User: How does a nanobody grip a site that mixes exposed hydrophobic side chains, opposite charges and bare backbone? The target is a bacterial Sua5/YciO/YrdC/YwlC family protein.

Target: MHTVLLAQTDTTVGFLSQDARKLALIKERPDNKPFIQSFDSLQRYSEMGGRVPQKFKNRVRRSKAKTFVINNRSIRIVSSGEHHHLLKQYGWLYSTSANAKGCAFERGFAQSQADIVVEDSRGLYEGKPSSIYRLNAKQIKRLR

Starting nanobody: EVQLVESGGGLVQAGGSLRLSCVASGISIENRNMAWYRQPPGNERDWVATINKRIPVPADSVKGRFTVSRDNAKNTLYLQMNSLEPEDTATYYCWDREDGIWGQGTLVTVSS

Co-folded model of the target and the binder:
């Protein structure tokens, strides 16, 4: 899928796509800088080769607005809420904040870069960033 | 191979007008998401205006003064710049979102 979406995520207004290169071009970022990958379920993450130790599966599955760094990849599981409904249509999407490099969110720019604008009752606005955790076989440790 | 070539830059007095052109080859620009960016001397590149399909969207800083348009028959993107100010001095770049291609740029200098 090469379409660029503009939508409110579970944290902030974002650009979303399965095409990380397009997001990198819009954000003027190097291709080697990864975007957060959001999944509609933990099962989806597992089907794509992801692994979470059994003891942490329920914490990850039930997480809200939390990003997990696993093997140097930033992922999010969005199992419920309005953003889940969008994610379920695709299974997973890369995401990044919907702003020009070094700028705050501006709707004109954001809409100009998107192929599709998905707006639900929440509207489109800048929200709080997610909490970030490192997850490995031993522990879940908060990084920010 | 996709190429974008800008032209129409030059020296102009404040309050004046210029029209920039961006001729595309290797693609049809019809309905593509295309944009103009500019890089002021010593600064980072700034978004100026986008045209997506038939909808032009200017940045707030140039709204009412700059208009982006395209001529599909000539495969050319335009930027009409009116009421130019010294702060508009920059190298102007044409950009294609689909392939991530930049032109080489055309210099616009606005003197007071």
């Amino acid at each position: 899928m090469h379409t660029v979406l503009l939508a409110q995520t579970d944290t902030t207004v974002g650009f979303l796509s399965q095409d990380a290169r397009k997001l990198a071009l819009i954000k003027e970022r190097p291709d080697n800088k990864p975007f957060i990958q959001s999944f509609d379920s933990l099962q989806r993450y597992s089907e794509m080769g992801g692994r979470v130790p059994q003891k942490f599966k329920n914490r990850v599955r039930r997480s809200k607005a939390k990003t997990f760094v696993i093997n140097n990849r930033s992922i999010r599981i969005v199992s419920s809420g309005e953003h889940h409904h969008l994610l379920k249509q695709y299974g997973w999407l890369y995401s990044t904040s919907a702003n020009a490099k070094g700028c705050a969110f501006e709707r004109g720019f954001a809409q100009s870069q998107a192929d599709i604008v998905v707006e639900d009752s929440r509207g489109l606005y800048e929200g709080k960033p997610s909490s970030i955790y490192r997850l490995n076989a031993k522990q879940i440790k908060r990084l920010r | 191979e996709v190429q974008l070539v800008e032209s129409g830059g030059g020296l102009v007095q404040a309050g004046g007008s210029l029209r920039l052109s961006c001729v595309a080859s290797g693609i049809s620009i019809e309905n593509r998401n295309m944009a103009w960016y500019r890089q002021p001397p010593g600064n980072e590149r700034d978004w100026v205006a986008t045209i997506n399909k038939r909808i032009p969207v200017p940045a707030d800083s140039v709204k009412g003064r700059f208009t982006v348009s395209r001529d599909n028959a000539k495969n050319t993107l335009y930027l009409q710049m009116n009421s130019l100010e010294p702060e508009d001095t920059a190298t102007y770049y044409c950009w294609d979102r689909e392939d991530g291609i930049w032109g080489q740029g055309t210099l616009v200098t606005v003197s007071s």

Model: It has to cover the greasy patches while satisfying the polar groups beside them. All structures and binding effects here are computed, not measured. Numbering is sequential along each chain. Changed residues belong to the binder, and the partners they touch to the target.

User: Val57 rests on Gly108 and Ser112. Arg97 packs on Ile26, hydrogen-bonds to Gln113's backbone and pairs with Asp115. Asp99's backbone bonds to Arg21, and Gly100 grazes Leu25. Can p.Val57Leu + p.Arg97Trp + p.Asp99Arg + p.Gly100Arg out-bind the starting parent?

Model: No, it is predicted to fall short, with no reliable pose. Losing Arg97's salt bridge may contribute.

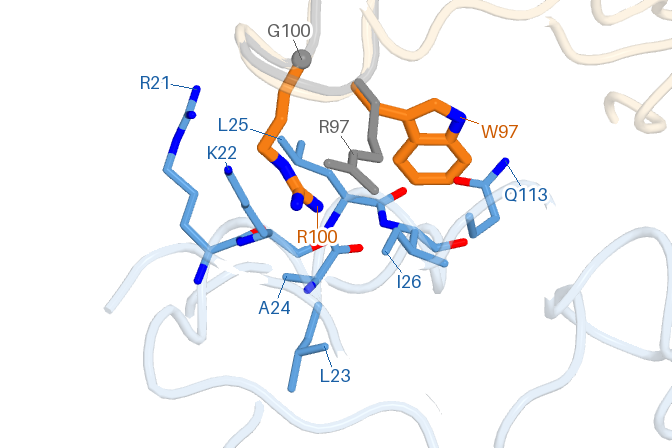
Changes p.Arg97Trp + p.Gly100Arg overlaid on the parent's pose near target Lys22, Leu25 and Ile26, with old side chains gray, new ones orange and target residues blue. Each close-up shows one of several predicted models, with close polar atoms joined by dashes; some don't hold up in repeat predictions, and the text doesn't count them.

User: Asn33 bonds to Ser112's backbone, and Thr50 packs on and bonds to Ser112. Does p.Asn33Leu + p.Thr50Leu + p.Val57Tyr + p.Arg97Ile improve recognition?

Model: No, predicted recognition worsens, and placement is uncertain. Three hydrogen-bonding side chains become hydrocarbon, perhaps stranding their partners.

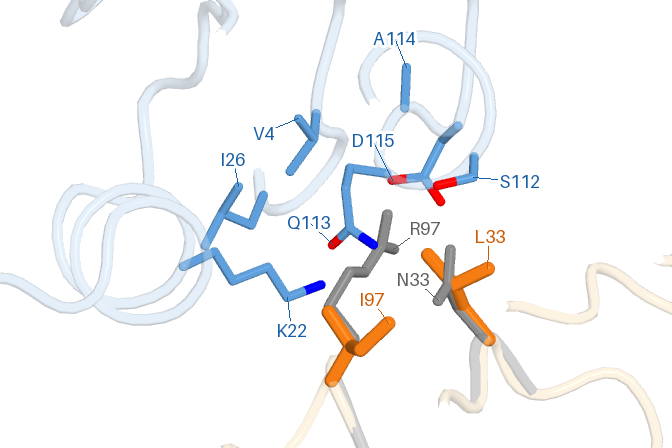
Changes p.Arg97Ile + p.Asn33Leu overlaid on the parent's pose near target Ile26, Ser112 and Asp115.

User: Give a verdict on p.Asn33Ile alone, at that same Ser112 contact: tighter, looser or the same?

Model: Much tighter in the prediction, so it becomes the parent. Ile33 only brushes Ser112 through Asp115, while the binder's Asn52 picks up a bond to Ser112's backbone. Isoleucine may fit this spot while leaving the polar work to its neighbor.

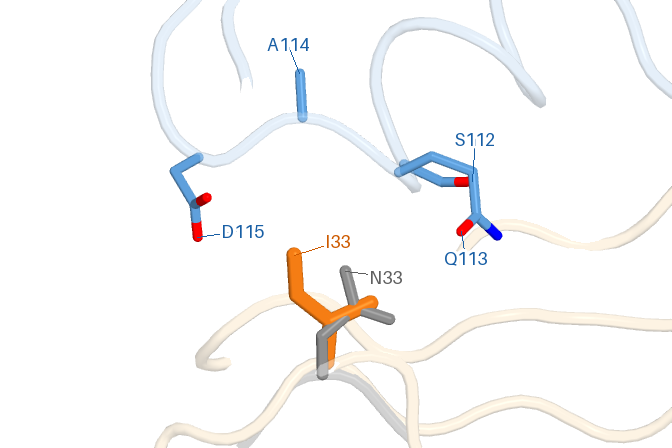
Change p.Asn33Ile beside target Ser112 through Asp115.

User: Arg97 reaches Asp115, and Asp99 meets Arg21. With p.Arg97Thr + p.Asp99Asn, does the binder become less sticky?

Model: Yes, far less sticky by prediction, with no settled pose. Threonine probably cannot reach Asp115, though either change could matter.

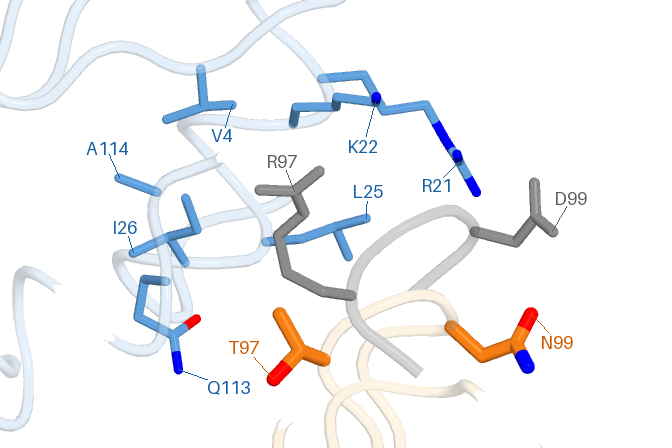
Changes p.Arg97Thr + p.Asp99Asn near target Arg21, Lys22 and Ile26.

User: Asn52 bonds to the backbone of Ser112 and Ala114. With p.Asn52Asp, is binding tightened or loosened?

Model: Greatly loosened, by the look of the prediction, and no dependable complex forms. Aspartate keeps the size but cannot donate hydrogen bonds, which backbone carbonyls here probably need.

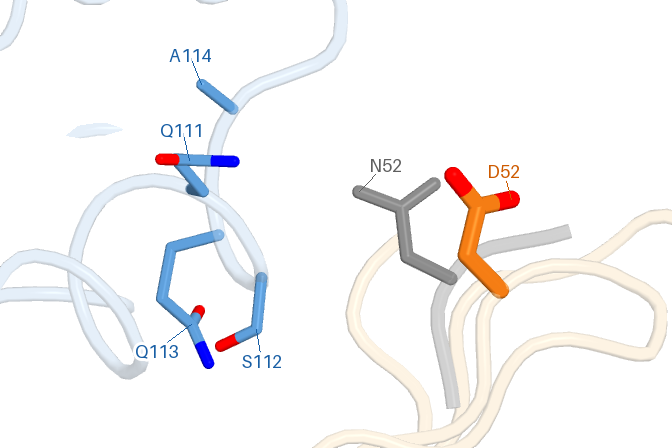
Change p.Asn52Asp beside target Ser112 and Ala114.

User: Ile33, Thr50 and Val57 all border Ser112, and Gly100 skims Leu25. Identify the impact of p.Ile33Thr + p.Thr50His + p.Val57Tyr + p.Gly100Met.

Model: Predicted binding strength decreases sharply, leaving the pose unresolved. Two new rings may crowd the helix, but neither is tested alone.

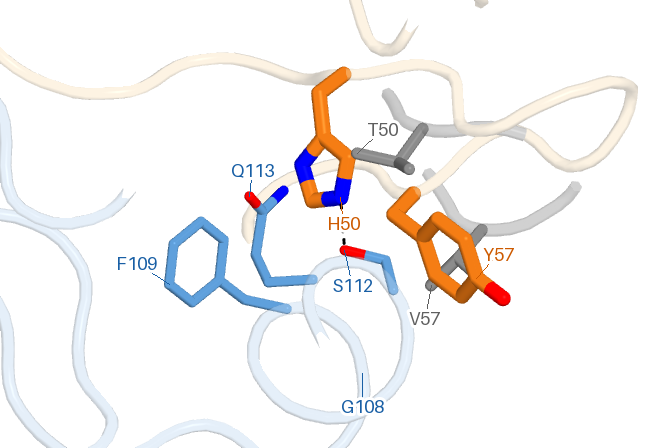
Changes p.Thr50His + p.Val57Tyr near target Gly108, Phe109 and Ser112.

User: Met34 has no steady contact. Glu98 pairs with Lys22, bonds through its backbone to Arg21 and lies near Asp115. Can p.Met34Ile + p.Glu98Asp out-bind the parent?

Model: Yes, it is predicted to, and both changes carry forward. Asp98 packs on Lys22 and keeps that salt bridge, shedding the Arg21 bond and the closeness to Asp115. The shorter acid may ease repulsion, although Ile34, still out of contact, could contribute indirectly.

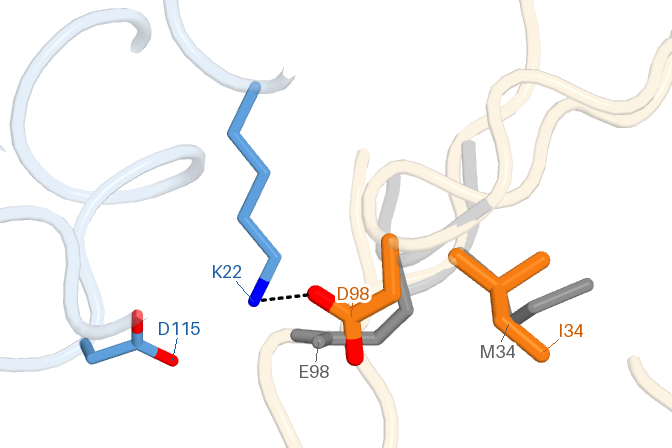
Changes p.Glu98Asp + p.Met34Ile, with target Lys22 and Asp115.

User: Lys53 forms a salt bridge with Asp115. Does p.Lys53Thr improve recognition?

Model: No, predicted recognition worsens. Thr53 makes no lasting contact, so the missing charge pair is the likely cost in this parent.

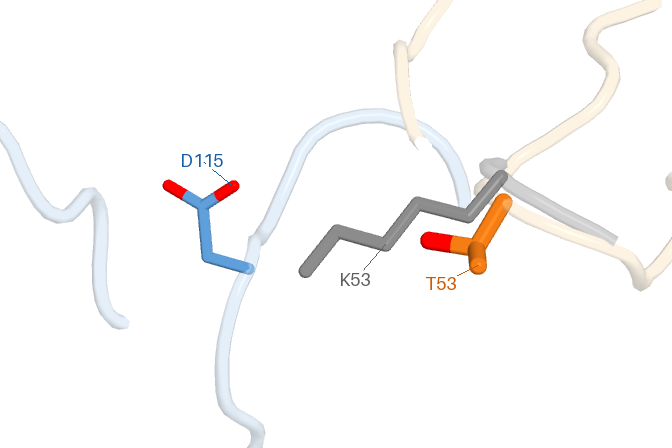
Change p.Lys53Thr near target Asp115.

User: Ile33 and Thr50 adjoin Ser112, Asn52 bonds to the backbone of Gln111, Ser112 and Ala114, and Asp98 holds Lys22. What is the verdict on p.Ile33Arg + p.Thr50Asn + p.Asn52Met + p.Asp98Leu?

Model: Much looser, as modelled, without a trustworthy pose. Methionine cannot reproduce the amide's bonds, nor leucine the salt bridge; both may matter.

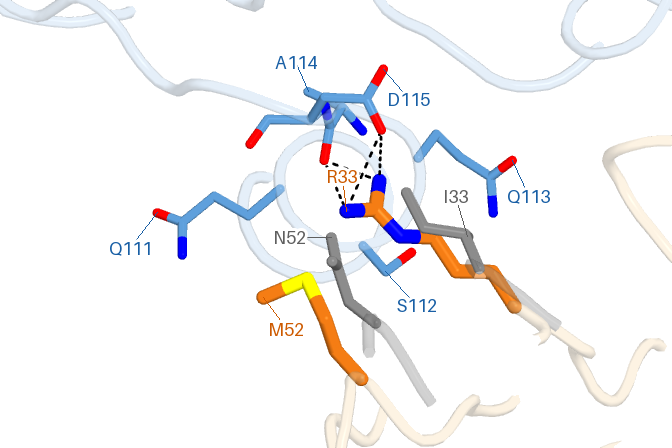
Changes p.Ile33Arg + p.Asn52Met near target Gln111 through Asp115.

User: Asn31 and Ile55 lack steady contacts, Lys53 pairs with Asp115, and Asp99's backbone meets Arg21. With p.Asn31Gly + p.Lys53Thr + p.Ile55Gly + p.Asp99Glu, does the binder become less sticky?

Model: No, it is predicted to be stickier, and becomes the parent. Glu99 keeps the backbone bond, while the other three make no steady contact. Elsewhere in the binder, Ile33 packs on Gln113, Arg54 gains bonds to the backbone of Gln111 and Ala114, and Asn52 releases Ala114. The glycines may let the loops resettle, offsetting the lost salt bridge, but no single change can be credited.

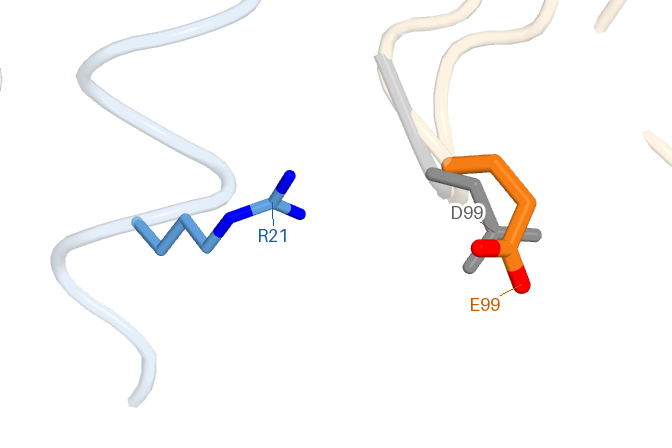
Change p.Asp99Glu beside target Arg21.

User: Ile33 rests on Gln113, Val57 on Gly108 and Ser112, and Trp95 on Leu25 and Ile26; Arg97 now touches Val4 too. Does p.Ile33Phe + p.Val57Thr + p.Trp95Gly + p.Arg97Asn tighten or loosen binding?

Model: It appears to loosen modelled binding greatly, and no clear pose emerges. Removing two large CDR3 side chains probably uncovers the hydrophobic patch.

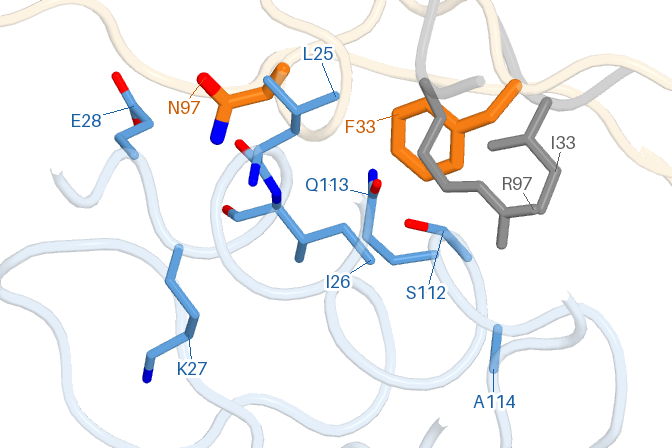
Changes p.Arg97Asn + p.Ile33Phe overlaid on the parent's pose near target Leu25, Ile26 and Gln113.

User: Trp95 covers Leu25 and Ile26. What is the impact of p.Trp95Leu alone?

Model: Predicted binding strength drops steeply, and docking is uncertain. Hydrophobicity alone seems insufficient; the broad indole ring likely spans both partners better.

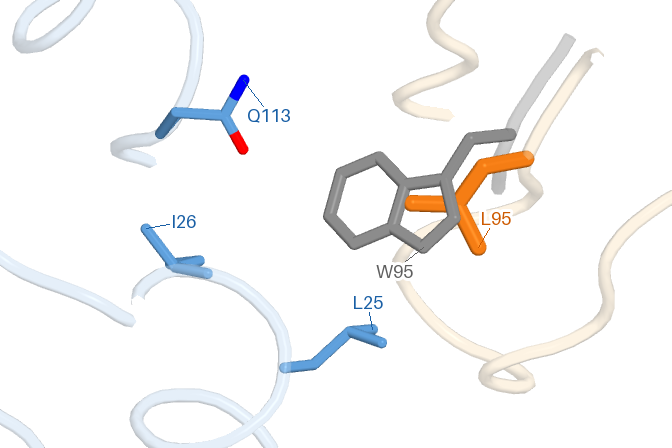
Change p.Trp95Leu beside target Leu25 and Ile26.

User: Arg97 contacts Val4, Ile26, Gln113 and Asp115, but lies near positive Lys22. Can p.Arg97Val out-bind the parent?

Model: No, it falls far short in the prediction, with no credible pose. Arginine's long stem and charged tip apparently outweigh any repulsion from Lys22.

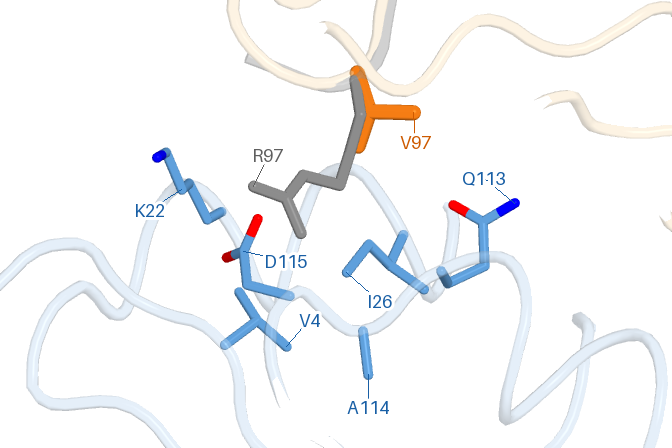
Change p.Arg97Val overlaid on the parent's pose near target Val4, Ile26 and Asp115.

User: Asn52 bonds to Ser112's backbone, and Gly100 just reaches Leu25. Does p.Asn52Leu + p.Gly100Gln improve recognition?

Model: No, predicted recognition is much worse, and placement is unreliable. Leucine, like aspartate, lacks a side-chain donor, though Gln100 may also interfere.

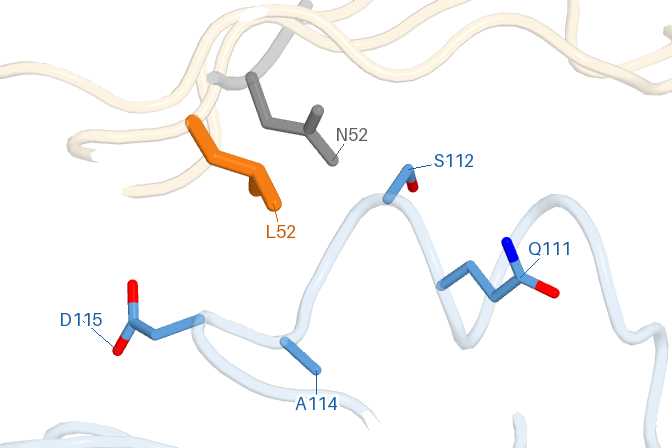
Change p.Asn52Leu near target Ser112 and Ala114.

User: Val57 meets Gly108 and Ser112, Arg97 pairs with Asp115, Asp98 with Lys22, and Glu99's backbone bonds to Arg21. What is the verdict on p.Val57Glu + p.Arg97Trp + p.Asp98Glu + p.Glu99Tyr?

Model: Far looser by prediction, with no convincing complex. Losing Arg97 could suffice, and Glu57 would bring charge into a packing contact.

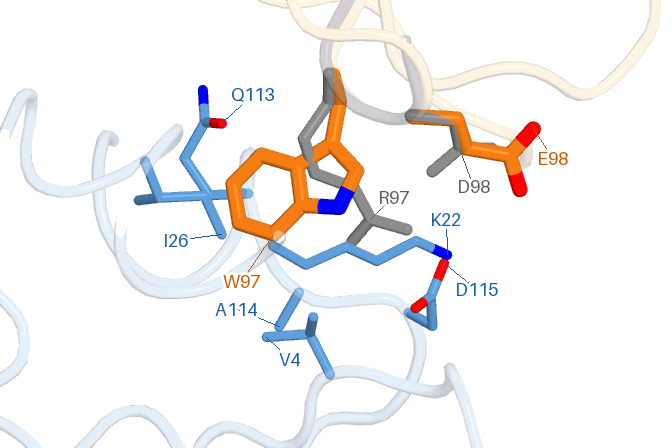
Changes p.Arg97Trp + p.Asp98Glu overlaid on the parent's pose near target Lys22, Ile26 and Asp115.

User: Ile33 packs on Gln113, while Gly31, Thr53 and Pro56 have no steady partners. With p.Gly31Asn + p.Ile33Asn + p.Thr53Lys + p.Pro56Ala, does the binder become less sticky?

Model: Yes, less sticky, as computed. Asn33 regains its Ser112 backbone bond, but the other three make no steady contact, even Lys53. The binder's Thr50 loses a bond to Gln113, Arg97 leaves Val4, and Asp60 approaches the like-charged Glu106. Giving up Ile33 plausibly contributes, given its earlier benefit alone.

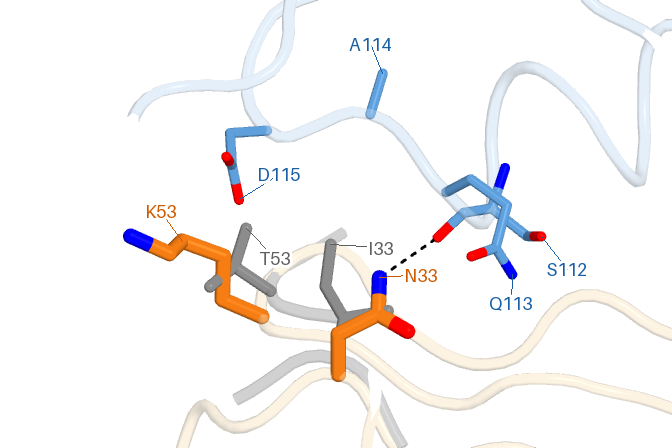
Changes p.Ile33Asn + p.Thr53Lys near target Ser112 through Asp115.

User: Which design is best overall?

Model: The one carrying p.Asn31Gly + p.Asn33Ile + p.Met34Ile + p.Lys53Thr + p.Ile55Gly + p.Glu98Asp + p.Asp99Glu. It is predicted to bind far better than the start, with a confidently modelled interface.

Its sequence: EVQLVESGGGLVQAGGSLRLSCVASGISIEGRIIAWYRQPPGNERDWVATINTRGPVPADSVKGRFTVSRDNAKNTLYLQMNSLEPEDTATYYCWDRDEGIWGQGTLVTVSS

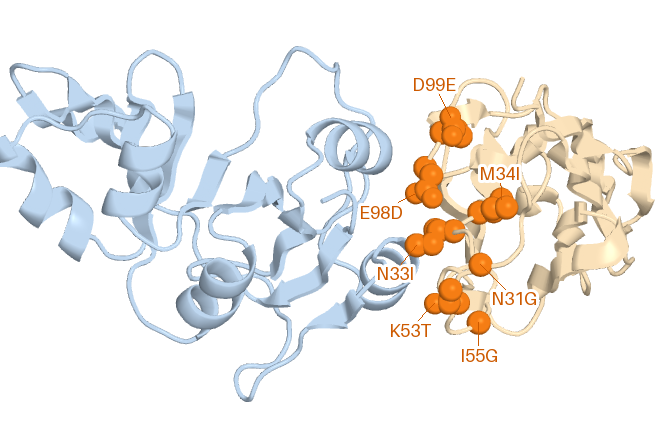
The final complex, with target pale blue, binder pale orange and side chains differing from the start as orange spheres.

User: What does this target want from a binder?

Model: The predictions favor a broad aromatic at binder position 95 over target Leu25 and Ile26, and arginine at 97, packing on Val4 and Ile26 while reaching Gln113 and Asp115. In CDR1 they favor isoleucine at 33 against Gln113. In CDR2, the target's backbone from Gln111 to Asp115 suits donors such as Asn52 and Arg54.

With less direct support, they favor a short acid at 98 facing Lys22, and compact Thr50 and Val57 against Ser112. The binder's Trp47, never varied, covers Gly108 and Phe109, and position 99 meets Arg21 through its backbone.

They argue against shrinking Trp95, replacing Arg97, or putting an acid or hydrophobe at 52. Lys53's salt bridge seems dispensable only alongside other changes, and restoring a hydrogen bond at 33 does not by itself promise a better interface.